# Changing a nanobody against a VP1-like protein from Paraliobacillus

The target is the parvovirus coat protein VP1-like protein from Paraliobacillus, or possibly one domain of it. The site is a mostly helical surface with charged, polar and hydrophobic side chains.

Target sequence: MPCYPGYRYCGPDCSGPGTPVNRLDAICIEHDACYRRYGQKVCDDIFLRQTSRLANQPNKIGRDARFMNRVIGNKRNRY

Starting nanobody: QVQLQESGGGLVQAGGSLRLSCTASGRTDSIYSMGWFRQAPGKEREFVATVYWFTGYTDYADSVKGRFTISRDNAKNTVYLQMNSLKPEDTAVYYCAAEALTRGRNPTSYDYWGQGTQVTVSS

Backbone model:
Amino acid sequence: MPCYPGYRYCGPDCSGPGTPVNRLDAICIEHDACYRRYGQKVCDDIFLRQTSRLANQPNKIGRDARFMNRVIGNKRNRY
Amino acid sequence: QVQLQESGGGLVQAGGSLRLSCTASGRTDSIYSMGWFRQAPGKEREFVATVYWFTGYTDYADSVKGRFTISRDNAKNTVYLQMNSLKPEDTAVYYCAAEALTRGRNPTSYDYWGQGTQVTVSS
């Protein structure tokens, strides 16, 4: 599936190319890179921390961060 | 379990340049990002710049964009802050900080901090 609308690195099977479009997209590319080295548990934990920092912004990045935090949080709870 | 040591602070005239360094030691394989914060007298500590360890992607506070550049040397576990076009309002103690691949207790805080290095920009 393609990336979430407006992102290059956020979304299932989403791997660029190009420069991340904003701070949340940068969190997503680093998370992708983390998976290649450490696996899901550790990488998802830090992703949740980083998206939580953005989640309170009253703008598109905040709304998207809250959404992605929920998606990864639900996945994380299964393991 | 990660120690951070800053260097490179000093006194510089407005319009000048300085380069700060921060070297990490200890369990450096746990580093996810490193960055810089600063605190001026009577002000709260503020974010300056960060670099993500795996991708090298960087992020900056609006007040320093275009003037400051963060970079990393993975082989030396070191980050640099190149500060150009310095202004008196950049005067502060600059702290190196690192975020680790472990659960943090405070999502708005970094896990490890250096002791700080003074930067003073004279007018």
């Amino acid at each position: 599936m393609p990336c979430y609308p407006g992102y290059r690195y956020c979304g299932p099977d989403c791997s660029g190319p190009g420069t991340p479009v904003n701070r949340l997209d940068a969190i997503c590319i680093e998370h992708d890179a983390c998976y290649r080295r450490y696996g899901q548990k550790v990488c998802d934990d830090i992703f949740l921390r980083q998206t939580s920092r953005l989640a309170n912004q009253p703008n598109k990045i905040g709304r998207d961060a809250r959404f992605m935090n929920r998606v990864i949080g639900n996945k994380r709870n299964r393991y | 379990q990660v120690q951070l040591q800053e260097s490179g602070g000093g006194l510089v005239q407005a319009g000048g340049s300085l380069r700060l360094s921060c070297t990490a030691s200890g369990r450096t394989d746990s580093i996810y990002s490193m960055g810089w914060f600063r605190q001026a007298p009577g002000k709260e500590r503020e974010f300056v710049a960060t670099v993500y360890w795996f991708t090298g992607y960087t992020d900056y506070a609006d007040s320093v964009k275009g003037r400051f550049t963060i970079s990393r040397d993975n082989a030396k576990n070191t980050v640099y802050l190149q500060m150009n076009s310095l202004k008196p309002e950049d005067t502060a103690v600059y702290y190196c900080a690192a975020e680790a691949l472990t659960r943090g207790r405070n999502p708005t805080s970094y896990d490890y901090w250096g002791q700080g290095t003074q930067v003073t920009v004279s007018s």

All structures and outcomes here are computed, not measured. Numbering runs sequentially along each chain, not by an antibody scheme. Each trial makes a change to the incumbent, the best design so far, and is compared with it. Target residues are marked as such; all others belong to the binder.

## Trial 1: T to P at position 102

Q: What does proline do at this CDR3 position?

A: It is expected to reduce affinity. T102 only grazes target R49, yet with P102 the model finds no reliable pose. Proline may restrict the loop's shape. The starting design remains the incumbent.

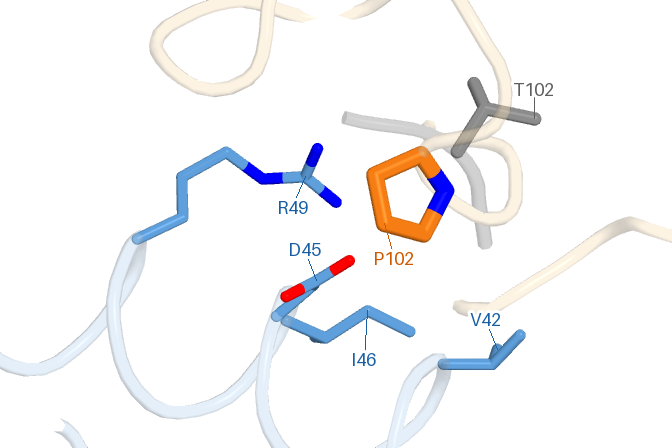
T to P at position 102 near target V42, D45, I46 and R49, with the old side chain gray, the new one orange and target residues blue. In every panel, a dashed line is a polar contact in that particular model; the text goes by what most predictions agree on, which may be fewer bonds.

## Trial 2: D to L at position 59

Q: How does leucine compare with this CDR2 aspartate?

A: The calculation disfavors it. D59 rests against target R23 and forms a salt bridge with it. Leucine is similar in size but cannot pair with that charge, and no dependable pose emerges. D59 stays.

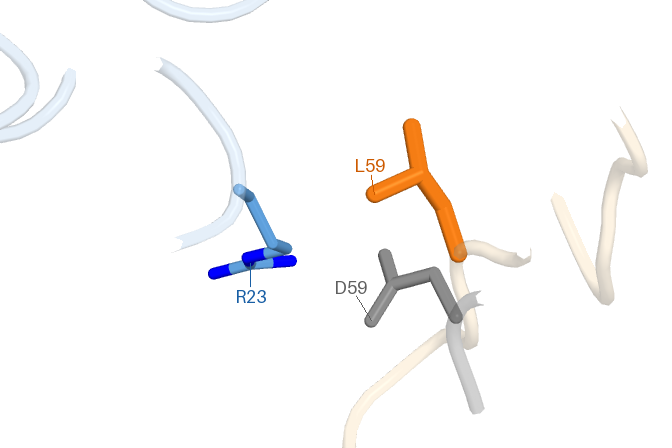
D to L at position 59, beside target R23.

## Trial 3: F to L at position 54

Q: What follows when this CDR2 ring becomes a branched side chain?

A: The design is more likely to bind, by the model. L54 keeps the backbone hydrogen bond to target E30 and the packing on target E30, A33, C34 and Y38, giving up target R37. Elsewhere, S109 gains contacts with target I46 and R49, while D29 and W53 lose backbone hydrogen bonds. The smaller hydrophobic group may seat better on the helix. This design becomes the incumbent.

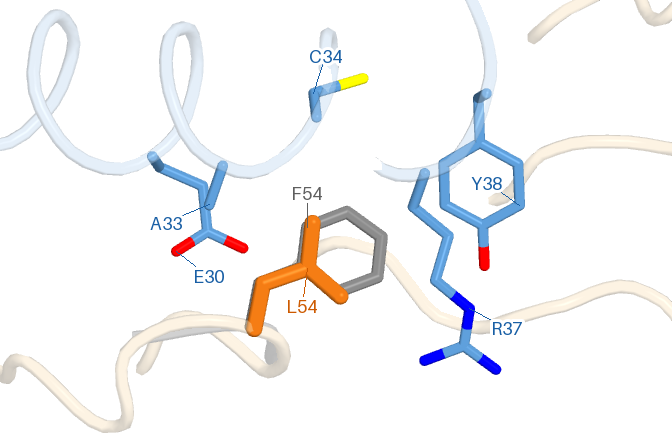
F to L at position 54, with target E30, A33, C34, R37 and Y38.

## Trial 4: P to L at position 107

Q: How does leucine fare in place of this CDR3 proline?

A: Predicted affinity falls. P107 lies against target V42, whereas L107 only brushes target D45 and R49. L101 and S109 also lose target I46, suggesting that proline helps position the loop. P107 stays.

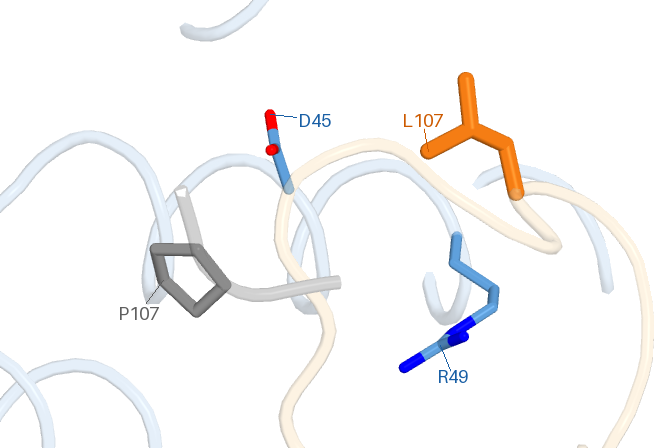
P to L at position 107 near target D45 and R49, with the old binder laid onto the new pose.

## Trial 5: Y to L at position 32

Q: What happens when leucine replaces this CDR1 tyrosine?

A: By the model, binding becomes far less likely. Y32 packs against target E30, C34 and I46 and hydrogen-bonds to the backbone of target H31. Leucine has neither ring nor hydroxyl, and it yields no trustworthy pose. The incumbent stands.

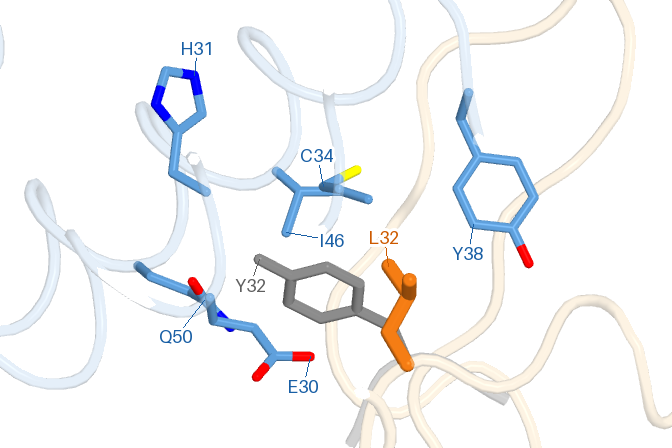
Y to L at position 32, among target E30, H31, C34, Y38, I46 and Q50.

## Trial 6: S to R at position 33

Q: What does arginine do at the next CDR1 position?

A: It is strongly disfavored by the calculation. S33 makes only glancing contact with target Q50, and the R33 design cannot be placed with confidence. A long, charged side chain may not fit here. S33 stays.

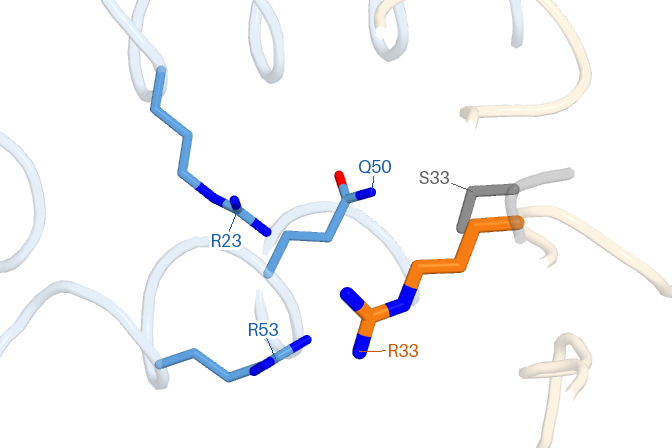
S to R at position 33, with target R23, Q50 and R53.

## Trial 7: S to H at position 33

Q: How does histidine fare there?

A: A large drop in affinity is expected. H33 skims target Q50 just as serine does, while S109 loses its packing on target I46 and D111 on target R49. Bulk is a plausible problem shared with arginine. The change is dropped.

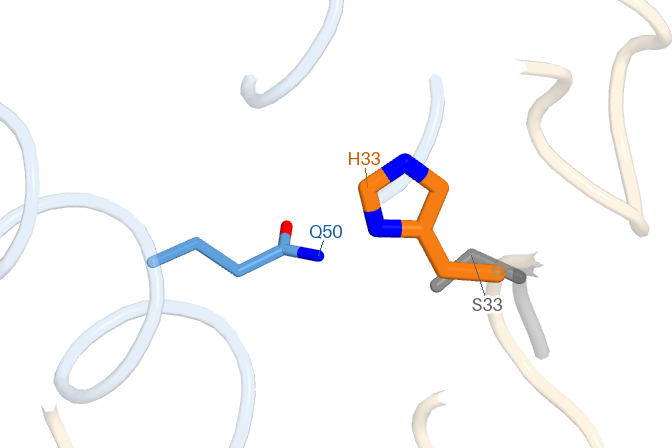
S to H at position 33, beside target Q50.

## Trial 8: S to R at position 109

Q: What is the effect of arginine late in CDR3?

A: The model rates the design less likely to bind. S109 touches target I46 and hydrogen-bonds to target R49; R109 offers only a backbone hydrogen bond to target R53. Its size and positive charge may sit poorly near those arginines. The incumbent keeps S109.

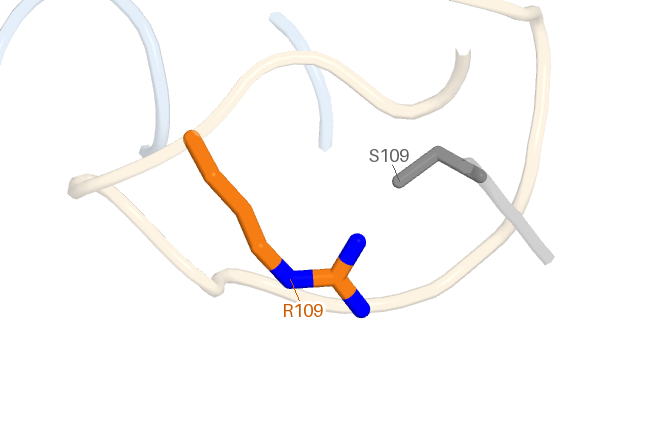
S to R at position 109, with the old binder laid onto the new pose and no target residue near enough to draw.

## Trial 9: R to S at position 103

Q: What comes of shortening this CDR3 side chain?

A: The change is expected to reduce affinity. R103 has no consistent target contact in the incumbent, and S103 only grazes target D45 and R49. L101 and S109 lose target I46, so the effect may be indirect; contacts at position 103 do not explain it. R103 stays.

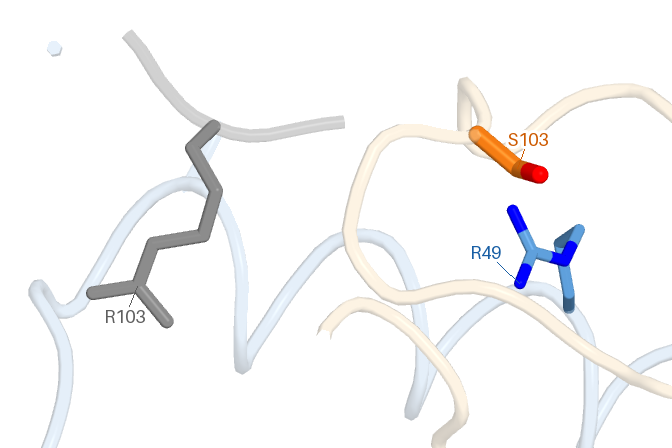
R to S at position 103 near target R49, with the old binder laid onto the new pose.

## Trial 10: P to R at position 107

Q: How does arginine compare with proline here?

A: The calculation disfavors it. R107 packs against target R49 instead of target V42, and S109 loses its contacts with target I46 and R49. As with leucine, removing proline may shift the loop. The incumbent is unchanged.

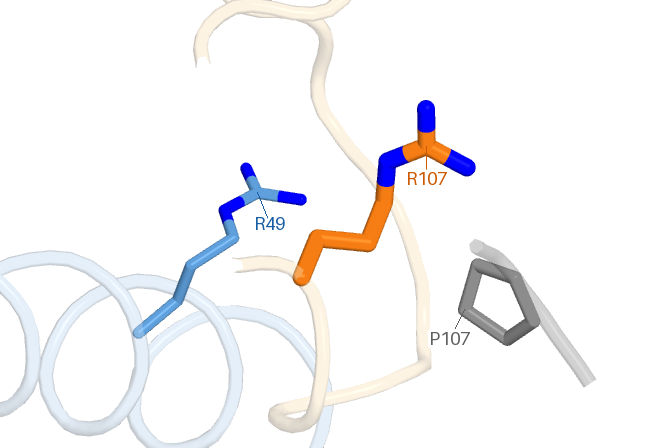
P to R at position 107 near target R49, with the old binder laid onto the new pose.

## Trial 11: D to N at position 59

Q: What happens when this CDR2 acid becomes an amide?

A: Binding is less likely, by the model. Both side chains rest on target R23, though D59 shows no salt bridge in this incumbent. Its negative charge may still attract the arginine. S109 also loses target I46 and R49. D59 is retained.

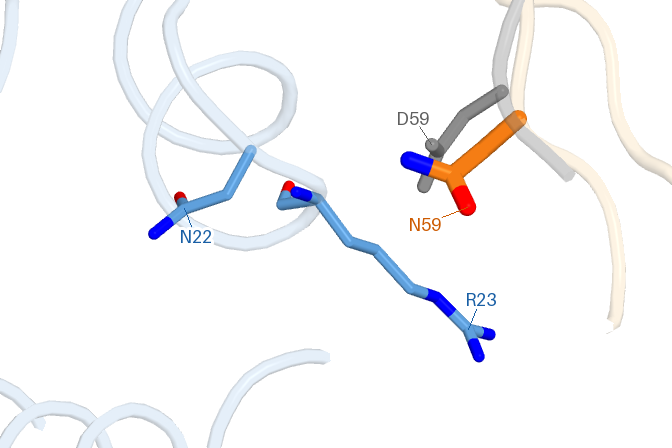
D to N at position 59, with target N22 and R23.

## Trial 12: Y to H at position 32

Q: How does a different ring fare at this CDR1 position?

A: It is expected to reduce affinity. H32 preserves the packing on target E30, C34 and I46 but loses the hydrogen bond to the backbone of target H31. The setback is milder than with leucine, suggesting that both the ring and the hydroxyl's reach matter. Y32 stays.

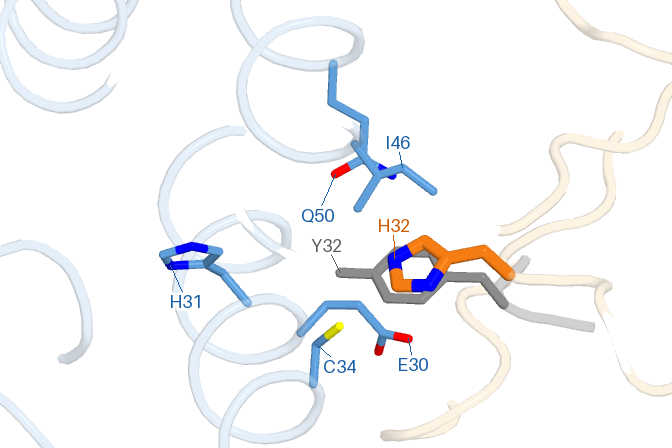
Y to H at position 32, among target E30, H31, C34, I46 and Q50.

## Trial 13: G to R at position 104

Q: What does arginine do in place of this CDR3 glycine?

A: It is expected to enhance affinity. G104 has no lasting target contact, while R104 hydrogen-bonds through its backbone to target R49, despite their like charges. A100 and T102 gain backbone hydrogen bonds to that residue too, although L101 leaves target V42 and S109 leaves target I46 and R49. A rearranged loop may account for the gain. This is the new incumbent.

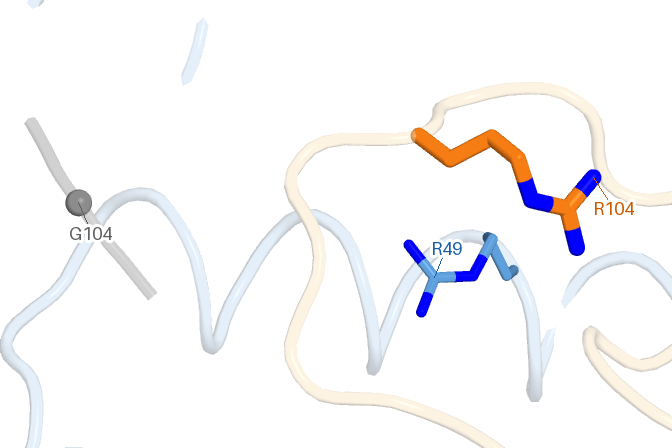
G to R at position 104 near target R49, with the old binder laid onto the new pose.

## Trial 14: P to L at position 107

Q: How does this change fare with R104 present?

A: The calculation again disfavors it. P107 now packs against target S52 and makes a backbone hydrogen bond to target R53. L107 loses these and merely brushes target R49, though L101 regains target V42. Proline seems to suit both loop arrangements, and it stays.

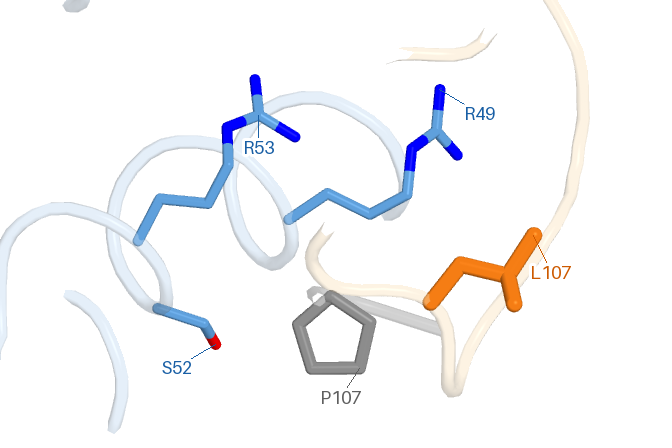
P to L at position 107, with target R49, S52 and R53.

## Trial 15: D to H at position 59

Q: What does histidine do at this CDR2 position?

A: The design is much less likely to bind, by the model. H59 keeps the packing on target R23, adds target N22 and hydrogen-bonds to the backbone of target R23. However, the negative charge is gone, as with leucine and asparagine, and E99 loses its salt bridge to target R49. These losses may outweigh the added contacts. The incumbent stands.

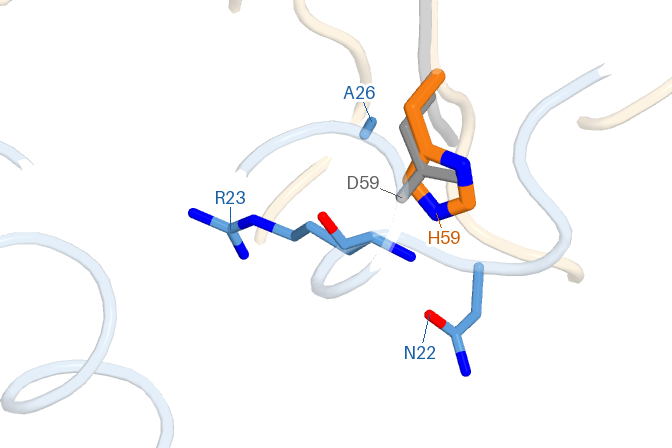
D to H at position 59, with target N22, R23 and A26.

## Trial 16: R to Y at position 103

Q: What follows from an aromatic side chain here in CDR3?

A: Predicted affinity falls sharply. In this incumbent, R103 lies along target K41, V42 and D45 and forms a salt bridge with that aspartate. Y103 holds no stable contact, and T102 and R104 lose their backbone hydrogen bonds to target R49. Arginine's reach and charge probably anchor the loop, and R103 stays.

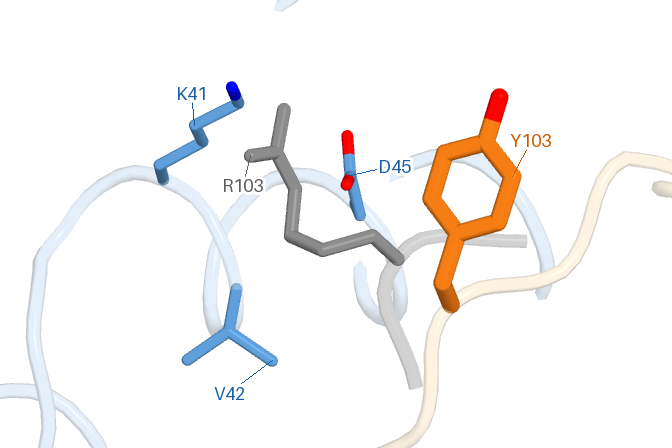
R to Y at position 103, with target K41, V42 and D45.

## Trial 17: S to G at position 33

Q: What happens when this CDR1 side chain is removed?

A: The calculation favors the change. G33 gives up serine's faint contact with target Q50. Its neighbor Y32 gains packing on target Y38 and hydrogen-bonds to the side chain of target E30 instead of its backbone. Given the arginine and histidine results, extra room or flexibility probably helps Y32 settle. The G33 design becomes the incumbent.

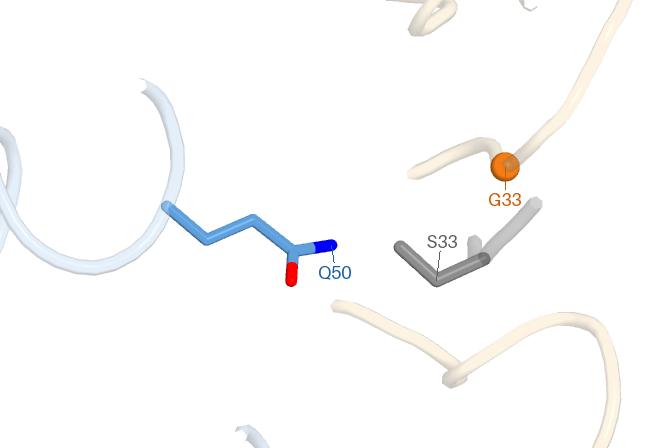
S to G at position 33, beside target Q50.

## Trial 18: Y to S at position 52

Q: How does serine compare with this CDR2 tyrosine?

A: It is expected to reduce affinity greatly. Y52 covers target A26, I27 and E30. S52 touches and hydrogen-bonds to target E30 but leaves the hydrophobic pair, and Y32 loses its packing on target E30 and Y38. A hydroxyl apparently cannot replace the ring's surface. Y52 stays.

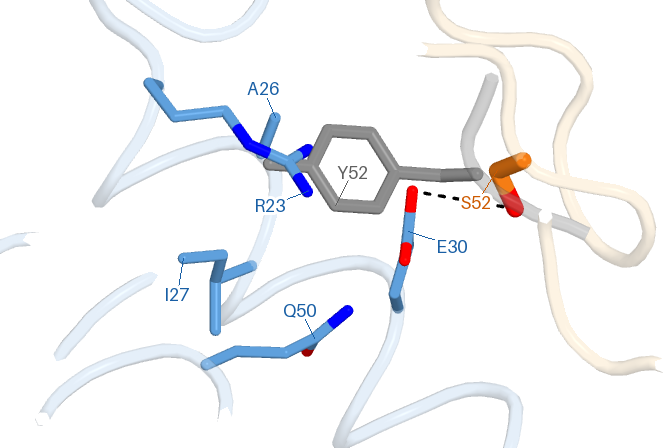
Y to S at position 52, with target R23, A26, I27, E30 and Q50.

## Trial 19: R to D at position 104

Q: What does reversing this CDR3 charge do?

A: By the model, it makes binding far less likely. R104 now packs against target R49 and makes a backbone hydrogen bond to target D45, despite the nearby positive charges of target R49 and R53. D104 barely reaches target D45 and R49, and R103 loses target V42. Arginine's length, which glycine also lacks, may matter more than charge matching. The incumbent stands.

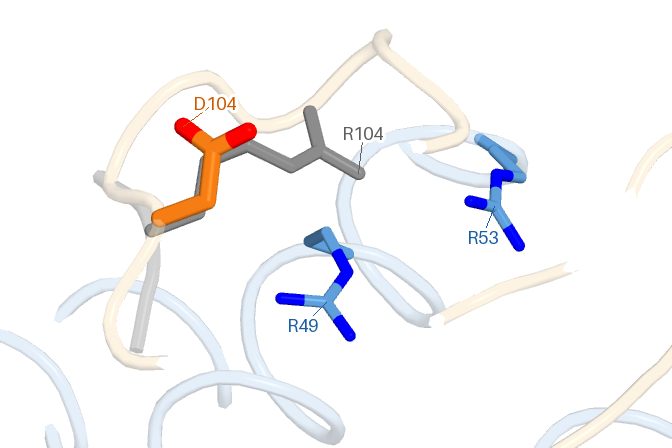
R to D at position 104, with target R49 and R53.

## The resulting design

The best design carries F to L at position 54, G to R at position 104 and S to G at position 33. The calculation strongly favors it over the start, with moderate confidence in the predicted interface.

Final sequence: QVQLQESGGGLVQAGGSLRLSCTASGRTDSIYGMGWFRQAPGKEREFVATVYWLTGYTDYADSVKGRFTISRDNAKNTVYLQMNSLKPEDTAVYYCAAEALTRRRNPTSYDYWGQGTQVTVSS

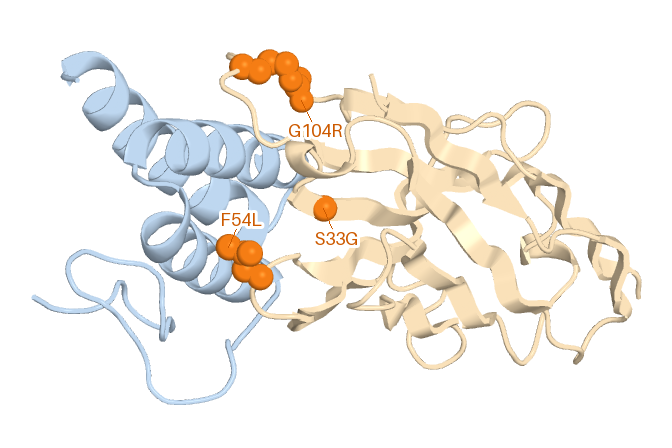
The final complex, with the target pale blue, the binder pale orange and side chains that differ from the start as orange spheres.

## What this target wants from a binder

Around target E30, the predictions favor tyrosines at binder positions 32 and 52, leucine over phenylalanine at 54, and glycine at 33. W53, L54 and T55 hydrogen-bond to that glutamate, though W53 and T55 are untested. Facing target R23, aspartate at 59 is preferred to every replacement tried.

Along the target stretch from K41 to R53, the predictions favor arginine at 103 to pair with target D45, arginine at 104 to lie against target R49, and proline at 107. E99, also untested, forms salt bridges with target R49 and R53.

The predictions argue against bulk at 33, losing either tyrosine, removing the charge at 59, proline at 102 and arginine at 109. They also disfavor aspartate at 104, even with target arginines close by.